# Designing a minibinder for a peptide ABC transporter ATP-binding protein

The target is the peptide ABC transporter ATP-binding protein of Campylobacter sputorum.

Target sequence: MSRLKVVNLHKNYLIKRHILEHYEKLEILKDINFEIKSGEDLAILGSSGSGKSTLARMLCMLEICDKGEIYLDDINITNLKFNEQRKLRSHIQYVFQNTHLSLNPKRSIMQLFKDVYLNFNIKFDKSDLLKILENLGLKEDILDKKPYEISGGMSARIALARALIVKPKFLILDEITSGLDFLNQKKLLILLKELKKNYNISYILITHNLEVAKFLCKNALILENGEVVYNGTFEDAKQNKYYAKFQKAIKK

Starting binder: NEKTEILSFLEESAEILDVMLMEVFGSGSDDDDEDAKQYQQLFKARDQIRELLAFLQEIFEEEDEE

In silico complex, binder last:
Amino acid sequence: MSRLKVVNLHKNYLIKRHILEHYEKLEILKDINFEIKSGEDLAILGSSGSGKSTLARMLCMLEICDKGEIYLDDINITNLKFNEQRKLRSHIQYVFQNTHLSLNPKRSIMQLFKDVYLNFNIKFDKSDLLKILENLGLKEDILDKKPYEISGGMSARIALARALIVKPKFLILDEITSGLDFLNQKKLLILLKELKKNYNISYILITHNLEVAKFLCKNALILENGEVVYNGTFEDAKQNKYYAKFQKAIKK
Amino acid sequence: NEKTEILSFLEESAEILDVMLMEVFGSGSDDDDEDAKQYQQLFKARDQIRELLAFLQEIFEEEDEE
């Protein structure tokens, strides 16, 4: 049973607007608290600049907080050194918003998959890879292609396939439907639901799109100006003023 | 416009570095100290880009308010 827990998390930048002025604190995250258990899927919602992506990067050890702690089960992962982070990278994986940018354009898709096996010290197993491709609706012929030959919908599925190789417990999905047309967005969301049948993964979905969030997740964490303004189920959220305001803003 | 293009370029650059940091490094040797140093250098470079991005976003918003 896996758990990801966040306690009193803060993130600031120190900025100096003019050379003769004192440093100002730009608060990005302010006292963030929440927990995700194995089998739960969490949507992290908020407007642009709310701190969603900063929080997501901290959950996978890509950002260092100024205060607070993050636990993966009983392990404090807040300030791990490289070798310790390296050992835990397989447990928490991240699919970035611009999935094409995650695909080195100089390598074939097969090479990109083999790199994951090598980097995580997993013996390459083509039958395992073909099974993952099948679960993602990808044909074997993509393996000979280069990233520039891949559509946006296919690039998201390839990024997912690379993450699934290491069998993560938590998968951060950062605005992964952004930039897809409506049909491809629906196809990807349905695929993500079906993946739960074959993989024991908890999704952490970063999005501003309430319909996407409600489709994939039962639980919501709503951020505004670096603060949690709601933490609970979507069912309980119907009466929350921030939820209703957010819902109206995105319907336009 | 040039402000939007600069912000987008920095965001994409930081994201590429985030991708690299998520990949576990392997060297031709088992020298963990060299891998850790390279990781730390990439981590610092990515942090500097995100700090610059935050700074420019503040400046561009201040100018737009005038």
């Amino acid at each position: 049973m896996s758990r990801l827990k966040v306690v009193n998390l803060h993130k600031n930048y120190l900025i100096k607007r003019h050379i003769l002025e004192h440093y100002e604190k730009l608060e990005i995250l302010k006292d963030i608290n929440f927990e995700i258990k194995s089998g739960e899927d969490l949507a992290i919602l908020g407007s642009s600049g709310s701190g969603k992506s900063t929080l997501a990067r901290m959950l996978c050890m890509l950002e260092i907080c100024d205060k607070g702690e993050i636990y993966l089960d009983d392990i404090n992962i807040t300030n791990l050194k490289f070798n310790e982070q390296r050992k835990l990278r397989s447990h928490i994986q991240y699919v970035f918003q611009n999935t094409h940018l995650s695909l080195n354009p100089k390598r074939s898709i097969m090479q990109l998959f083999k790199d994951v096996y090598l980097n995580f010290n997993i013996k390459f197993d083509k039958s395992d890879l073909l099974k993952i491709l099948e679960n993602l609706g990808l044909k074997e012929d993509i393996l000979d292609k280069k990233p520039y030959e891949i559509s946006g919908g296919m690039s998201a599925r390839i990024a997912l396939a690379r993450a699934l190789i290491v069998k993560p417990k938590f998968l951060i999905l950062d605005e992964i439907t952004s930039g897809l047309d409506f049909l491809n967005q629906k196809k990807l969301l349905i695929l993500l639901k079906e993946l739960k049948k074959n993989y024991n993964i908890s999704y952490i979905l970063i999005t501003h799109n309430l319909e996407v969030a409600k489709f994939l997740c039962k639980n919501a964490l709503i951020l505004e100006n670096g603060e949690v303004v709601y933490n609970g189920t979507f069912e309980d959220a119907k009466q929350n003023k921030y939820y209703a305001k957010f819902q109206k803003a995105i319907k336009k | 416009n040039e402000k939007t293009e600069i912000l987008s370029f920095l965001e994409e650059s930081a994201e590429i570095l985030d991708v690299m940091l998520m990949e576990v490094f392997g060297s031709g040797s088992d020298d963990d100290d060299e891998d850790a140093k390279q990781y730390q250098q990439l981590f610092k470079a990515r942090d500097q880009i995100r700090e610059l991005l935050a700074f420019l976003q503040e400046i561009f918003e201040e100018e737009d308010e005038e």

All structures and effects on binding described here are computed, not measured.

## 1. A54L

In the binder's second helix, Ala54 rests against target Tyr13. What does leucine do here?

Predicted binding is stronger, and this candidate becomes the baseline. Leu54 keeps Tyr13 and reaches target Ile15, probably covering more of this nonpolar patch.

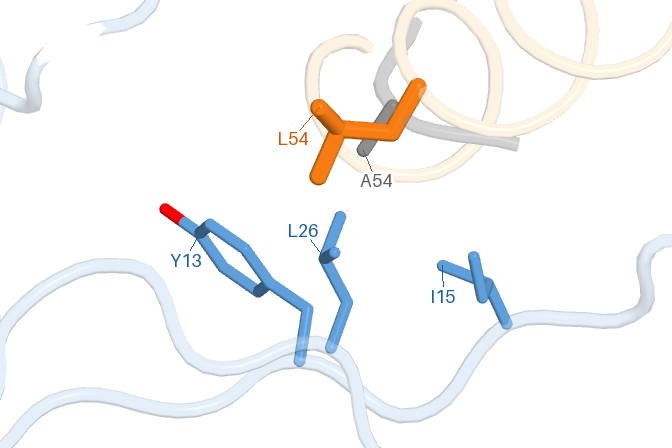
A54L beside target Tyr13, Ile15 and Leu26, with the old side chain gray, the new one orange and target residues blue. Dashes in these pictures mark polar contacts in a single prediction; a bond that most other predictions lack is treated as absent in the text.

## 2. M22F and Y39F

First-helix Met22 touches target Cys60, Leu62, Arg89 and Phe96, while second-helix Tyr39 meets target Phe82 and hydrogen-bonds to Gln85 and Arg89. How do two phenylalanines fare?

The candidate ranks worse and is dropped. Phe22 trades Phe96 for target Gln93 and Tyr94, and Phe39, lacking a hydroxyl, loses both hydrogen bonds. Their effects cannot be separated.

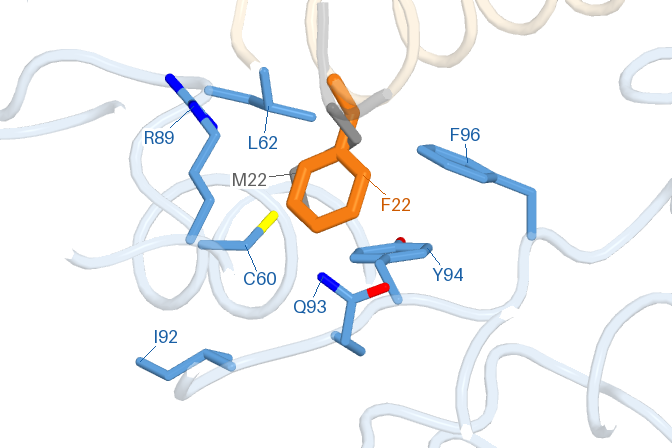
M22F with target Cys60, Leu62, Arg89, Tyr94 and Phe96.

## 3. E12R, D18F and E23R

Along the first helix, Glu12 touches target Leu101, Asp18 meets Leu62 and Phe96, and Glu23 forms a salt bridge with Arg162. Can these acids be replaced?

The predicted effect is strongly negative, and no reliable complex emerges. Arg23 may repel target Arg162, though any of the mutations could be responsible.

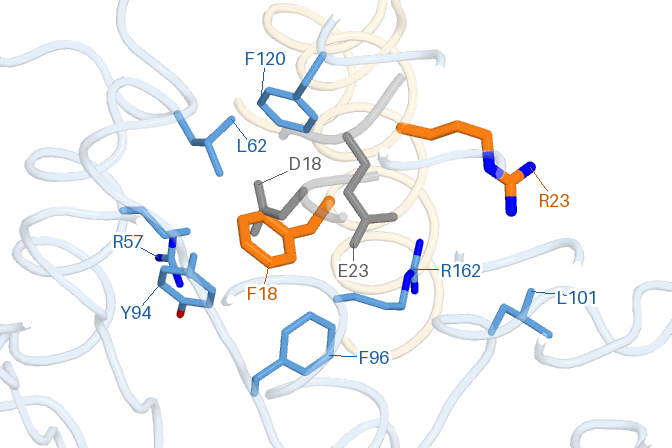
D18F and E23R with target Leu62, Phe96 and Arg162.

## 4. D35N, Y39W and R50F

In the second helix, Asp35 pairs with target Arg86, Tyr39 bonds to Gln85 and Arg89, and Arg50 lies near the like-charged Arg57. What follows from an amide and two rings?

Predicted binding is weaker, so the baseline stays. Asn35 and Trp39 touch only target Phe82, while Phe50 lies against Arg57. Tryptophan may be too bulky, but no mutation is isolated.

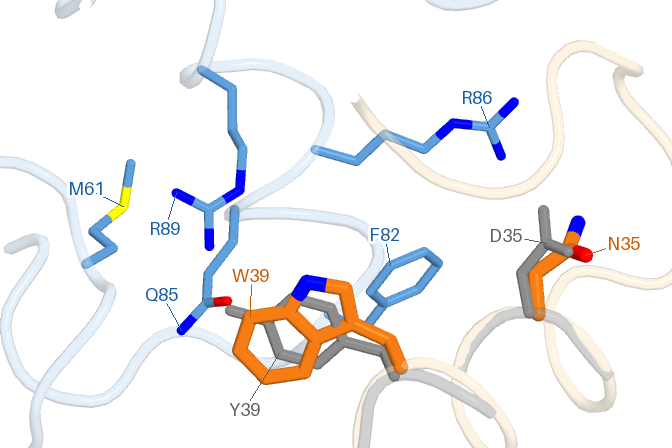
Y39W and D35N with target Phe82, Gln85, Arg86 and Arg89.

## 5. G26Q, D35L and Y39F

Gly26, ending the first helix, only grazes target Arg86, Asn119 and Phe120. Binder Asp35 and Tyr39 flank target Phe82 and make polar bonds nearby. How does this combination compare?

It is expected to help, and all three mutations enter the baseline. Gln26 lies against target Arg89 and Phe120, hydrogen-bonding to Gln93 and, through its backbone, to Arg89. Leu35 and Phe39 give Phe82 nonpolar neighbors, and Phe39 reaches target Leu62. Together these gains plausibly outweigh the lost polar bonds.

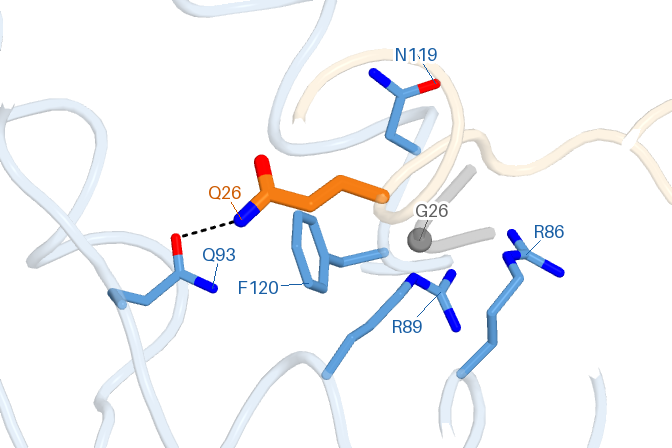
G26Q with target Arg89, Gln93, Asn119 and Phe120.

## 6. R46I

Second-helix Arg46 sits near target Arg57, bonds to the Leu62 backbone and pairs with Glu63. Can isoleucine stand in?

It is expected to hurt badly, leaving the binder's placement uncertain. Isoleucine's side chain can make neither polar bond, which likely matters more than easing repulsion from Arg57.

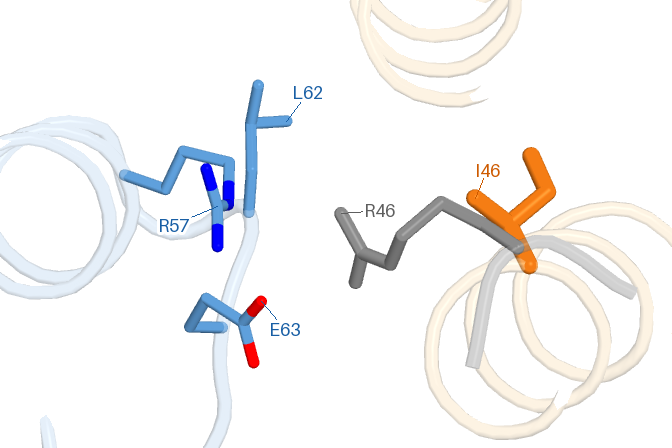
R46I, laid onto the baseline's pose, with target Arg57, Leu62 and Glu63.

## 7. M22W and F25T

Binder Met22 now contacts target Cys60, Leu62, Tyr94 and Phe96. One turn along, Phe25 nestles among target Met61, Phe82, Gln85, Arg86 and Arg89. What if one grows and the other shrinks?

The pair ranks worse and is set aside. Trp22 adds target Arg89 and Gln93, but Thr25 keeps only Phe82 and Arg89, hydrogen-bonding to the latter. An underfilled pocket at 25 is one possible cause.

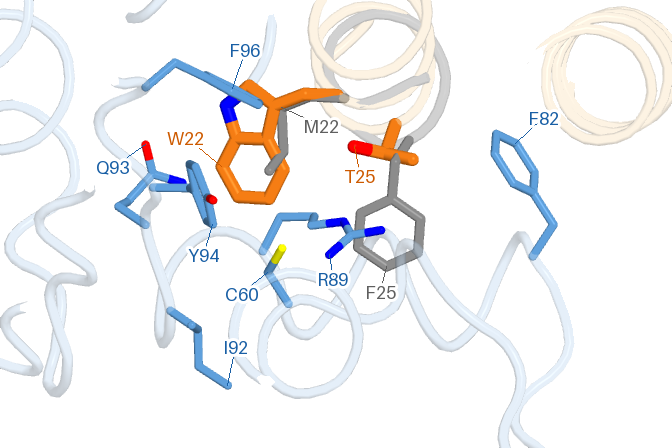
M22W and F25T with target Cys60, Phe82, Arg89 and Phe96.

## 8. F25Y

Binder Phe25 occupies the pocket between target Met61, Phe82 and Arg89. What does an added hydroxyl do?

Predicted binding is much weaker. The binder shifts, and Tyr25 moves to target Cys60, Leu62 and Gln93, bonding to the Ile92 backbone. Binder Val19 loses target Phe96 and Ser102. The original pocket apparently cannot accommodate the hydroxyl.

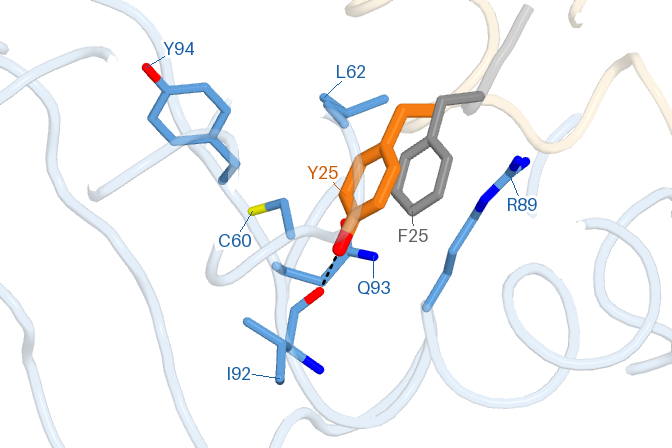
F25Y, with the old binder laid onto the new pose, near target Cys60, Leu62, Ile92 and Gln93.

## 9. L21V, V24L and R50W

First-helix Leu21 and Val24 only brush target Leu62 and Arg86, respectively, while binder Arg50 lies on target Tyr13 near Arg57. How does this reshaping fare?

It ranks far worse, with no dependable binding arrangement. The contacts do not reveal which mutation is responsible.

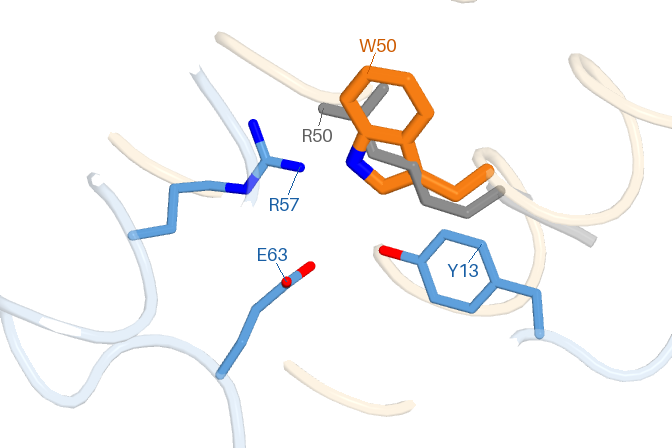
R50W with target Tyr13, Arg57 and Glu63.

## 10. D18N

Binder Asp18 touches target Phe96 and now forms a salt bridge with Arg57. Does its charge matter?

Predicted binding is about the same, and Asp18 stays. Asn18 still touches both residues, suggesting that the charge contributes little.

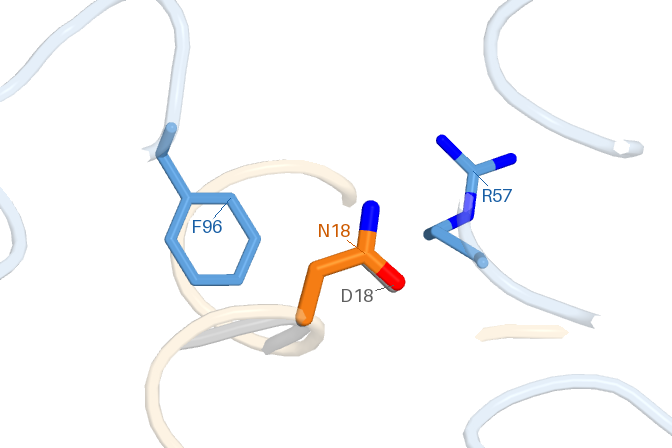
D18N with target Arg57 and Phe96.

## 11. E15H

First-helix Glu15 now has only a glancing contact with target Leu101. What does histidine do?

The predicted effect is neutral, so the baseline holds. His15 meets target Phe96 and bonds to the backbone of Gln97 and Asn98, yet these contacts bring no evident gain.

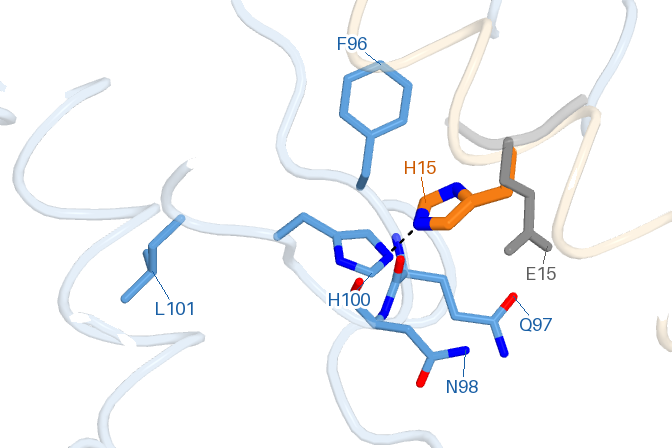
E15H with target Phe96, Gln97, Asn98 and Leu101.

## 12. A36M

Second-helix Ala36 sits against target Phe82. How does a longer side chain fare?

Methionine is expected to hurt severely, and no trustworthy complex is found. There is probably too little room beside the ring.

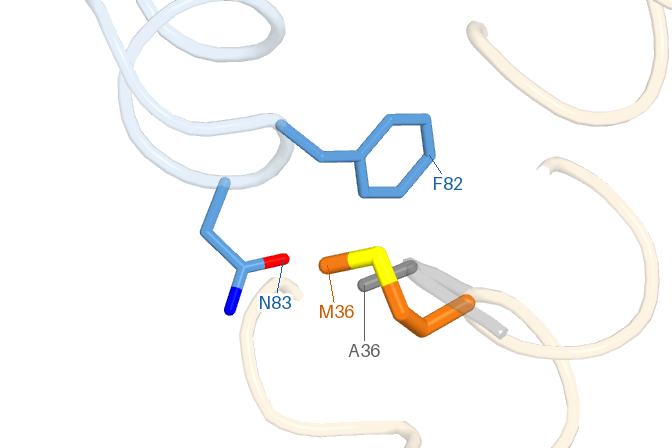
A36M with target Phe82 and Asn83.

## 13. F55Y

Second-helix Phe55 touches Lys16 and His18 in a target loop. What does tyrosine change?

The candidate ranks about level and is not kept. Tyr55 retains only Lys16, suggesting some tolerance at this edge of the interface.

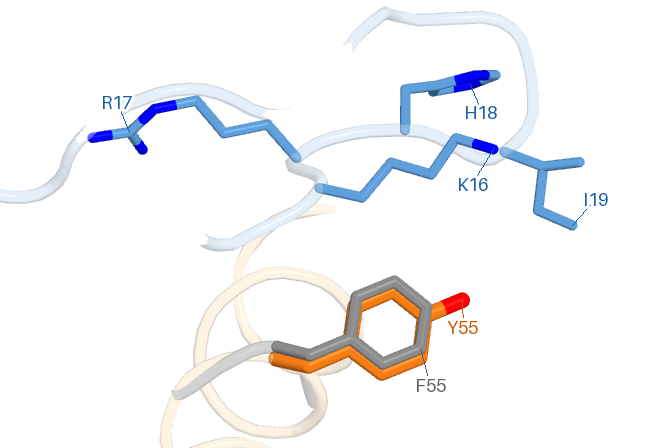
F55Y with target Lys16, Arg17, His18 and Ile19.

## 14. D32N and L35M

Early in the second helix, Asp32 touches target Asn83 and pairs with Arg86, while Leu35 rests on Phe82. What do these similar-sized replacements do?

Predicted binding is far weaker, and the binder shifts. Asn32 scarcely reaches Arg86, and Met35 has no consistent partner. Losing either the charge or leucine's fit could loosen this end.

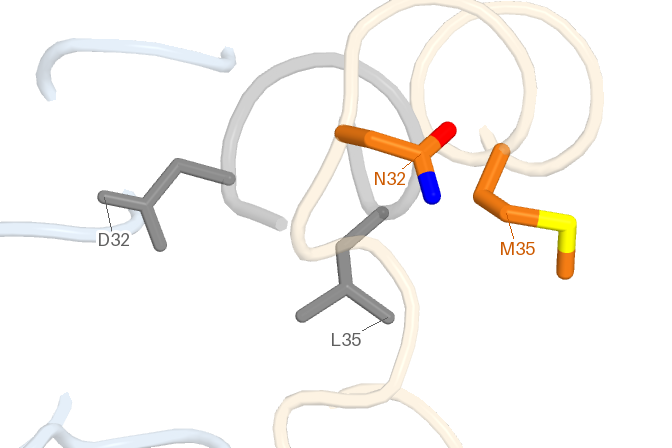
D32N and L35M, with the old binder laid onto the new pose and no target residue close enough to draw.

## 15. I59L

Late in the second helix, Ile59 just grazes target Arg17. Does its branching matter?

Predicted binding is essentially unchanged, and Ile59 remains. Leu59 makes no lasting target contact, so this position is probably peripheral.

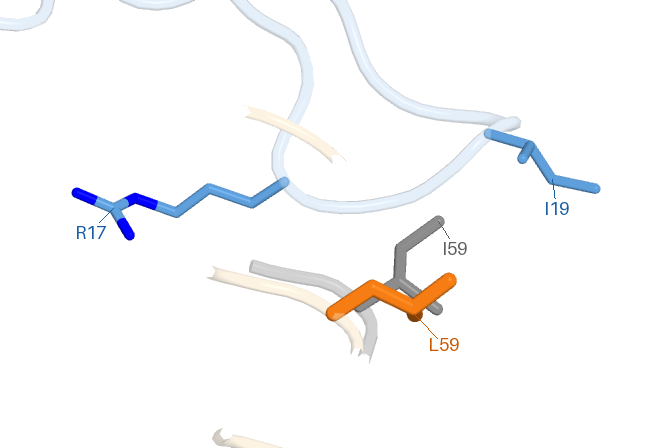
I59L with target Arg17 and Ile19.

## 16. M22F and D47H

Binder Met22 sits among target Cys60, Leu62, Tyr94 and Phe96, and second-helix Asp47 lies near the like-charged target Glu63. What do two rings do here?

The predicted effect is positive, and both mutations are kept. Phe22 holds the same partners, while His47 removes the like-charge pairing and meets target Tyr13. Either could help. M22F also appeared in the weaker candidate 2, so context may matter.

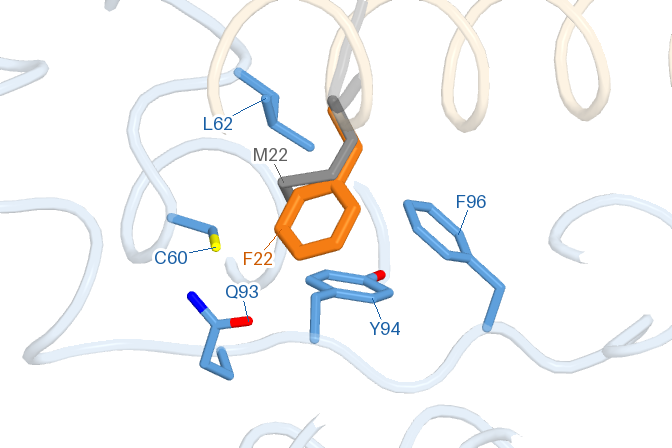
M22F with target Cys60, Leu62, Tyr94 and Phe96.

## What the predictions favor

The best design carries M22F, G26Q, D35L, Y39F, D47H and A54L. It ranks far better than the start, with a confidently predicted interface.

Final binder: NEKTEILSFLEESAEILDVMLFEVFQSGSDDDDELAKQFQQLFKARHQIRELLLFLQEIFEEEDEE

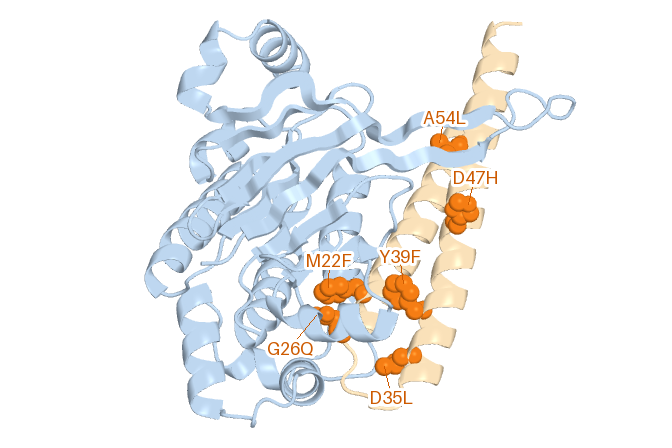
The final complex, with the target pale blue, the binder pale orange and the changed side chains as orange spheres.

The predictions favor a nonpolar center: binder Phe22 against target Cys60, Leu62, Tyr94 and Phe96, and binder Phe25 between target Met61, Phe82 and Arg89. Binder Leu35, a small Ala36 and Phe39 surround target Phe82. Binder Leu54, the only gain isolated to one mutation, covers target Tyr13 and Ile15, with binder His47 nearby.

Among polar contacts, they favor binder Arg46 bonding to target Leu62 and Glu63, and binder Gln26 bonding to target Arg89 and Gln93. Keeping Asp32 is prudent, though it was never changed alone. Binder positions 15, 18, 55 and 59 tolerate the substitutions tried.

They disfavor a hydroxyl on the ring at 25, bulk at 36 and a nonpolar replacement at 46. Extra contacts alone do not ensure stronger predicted binding.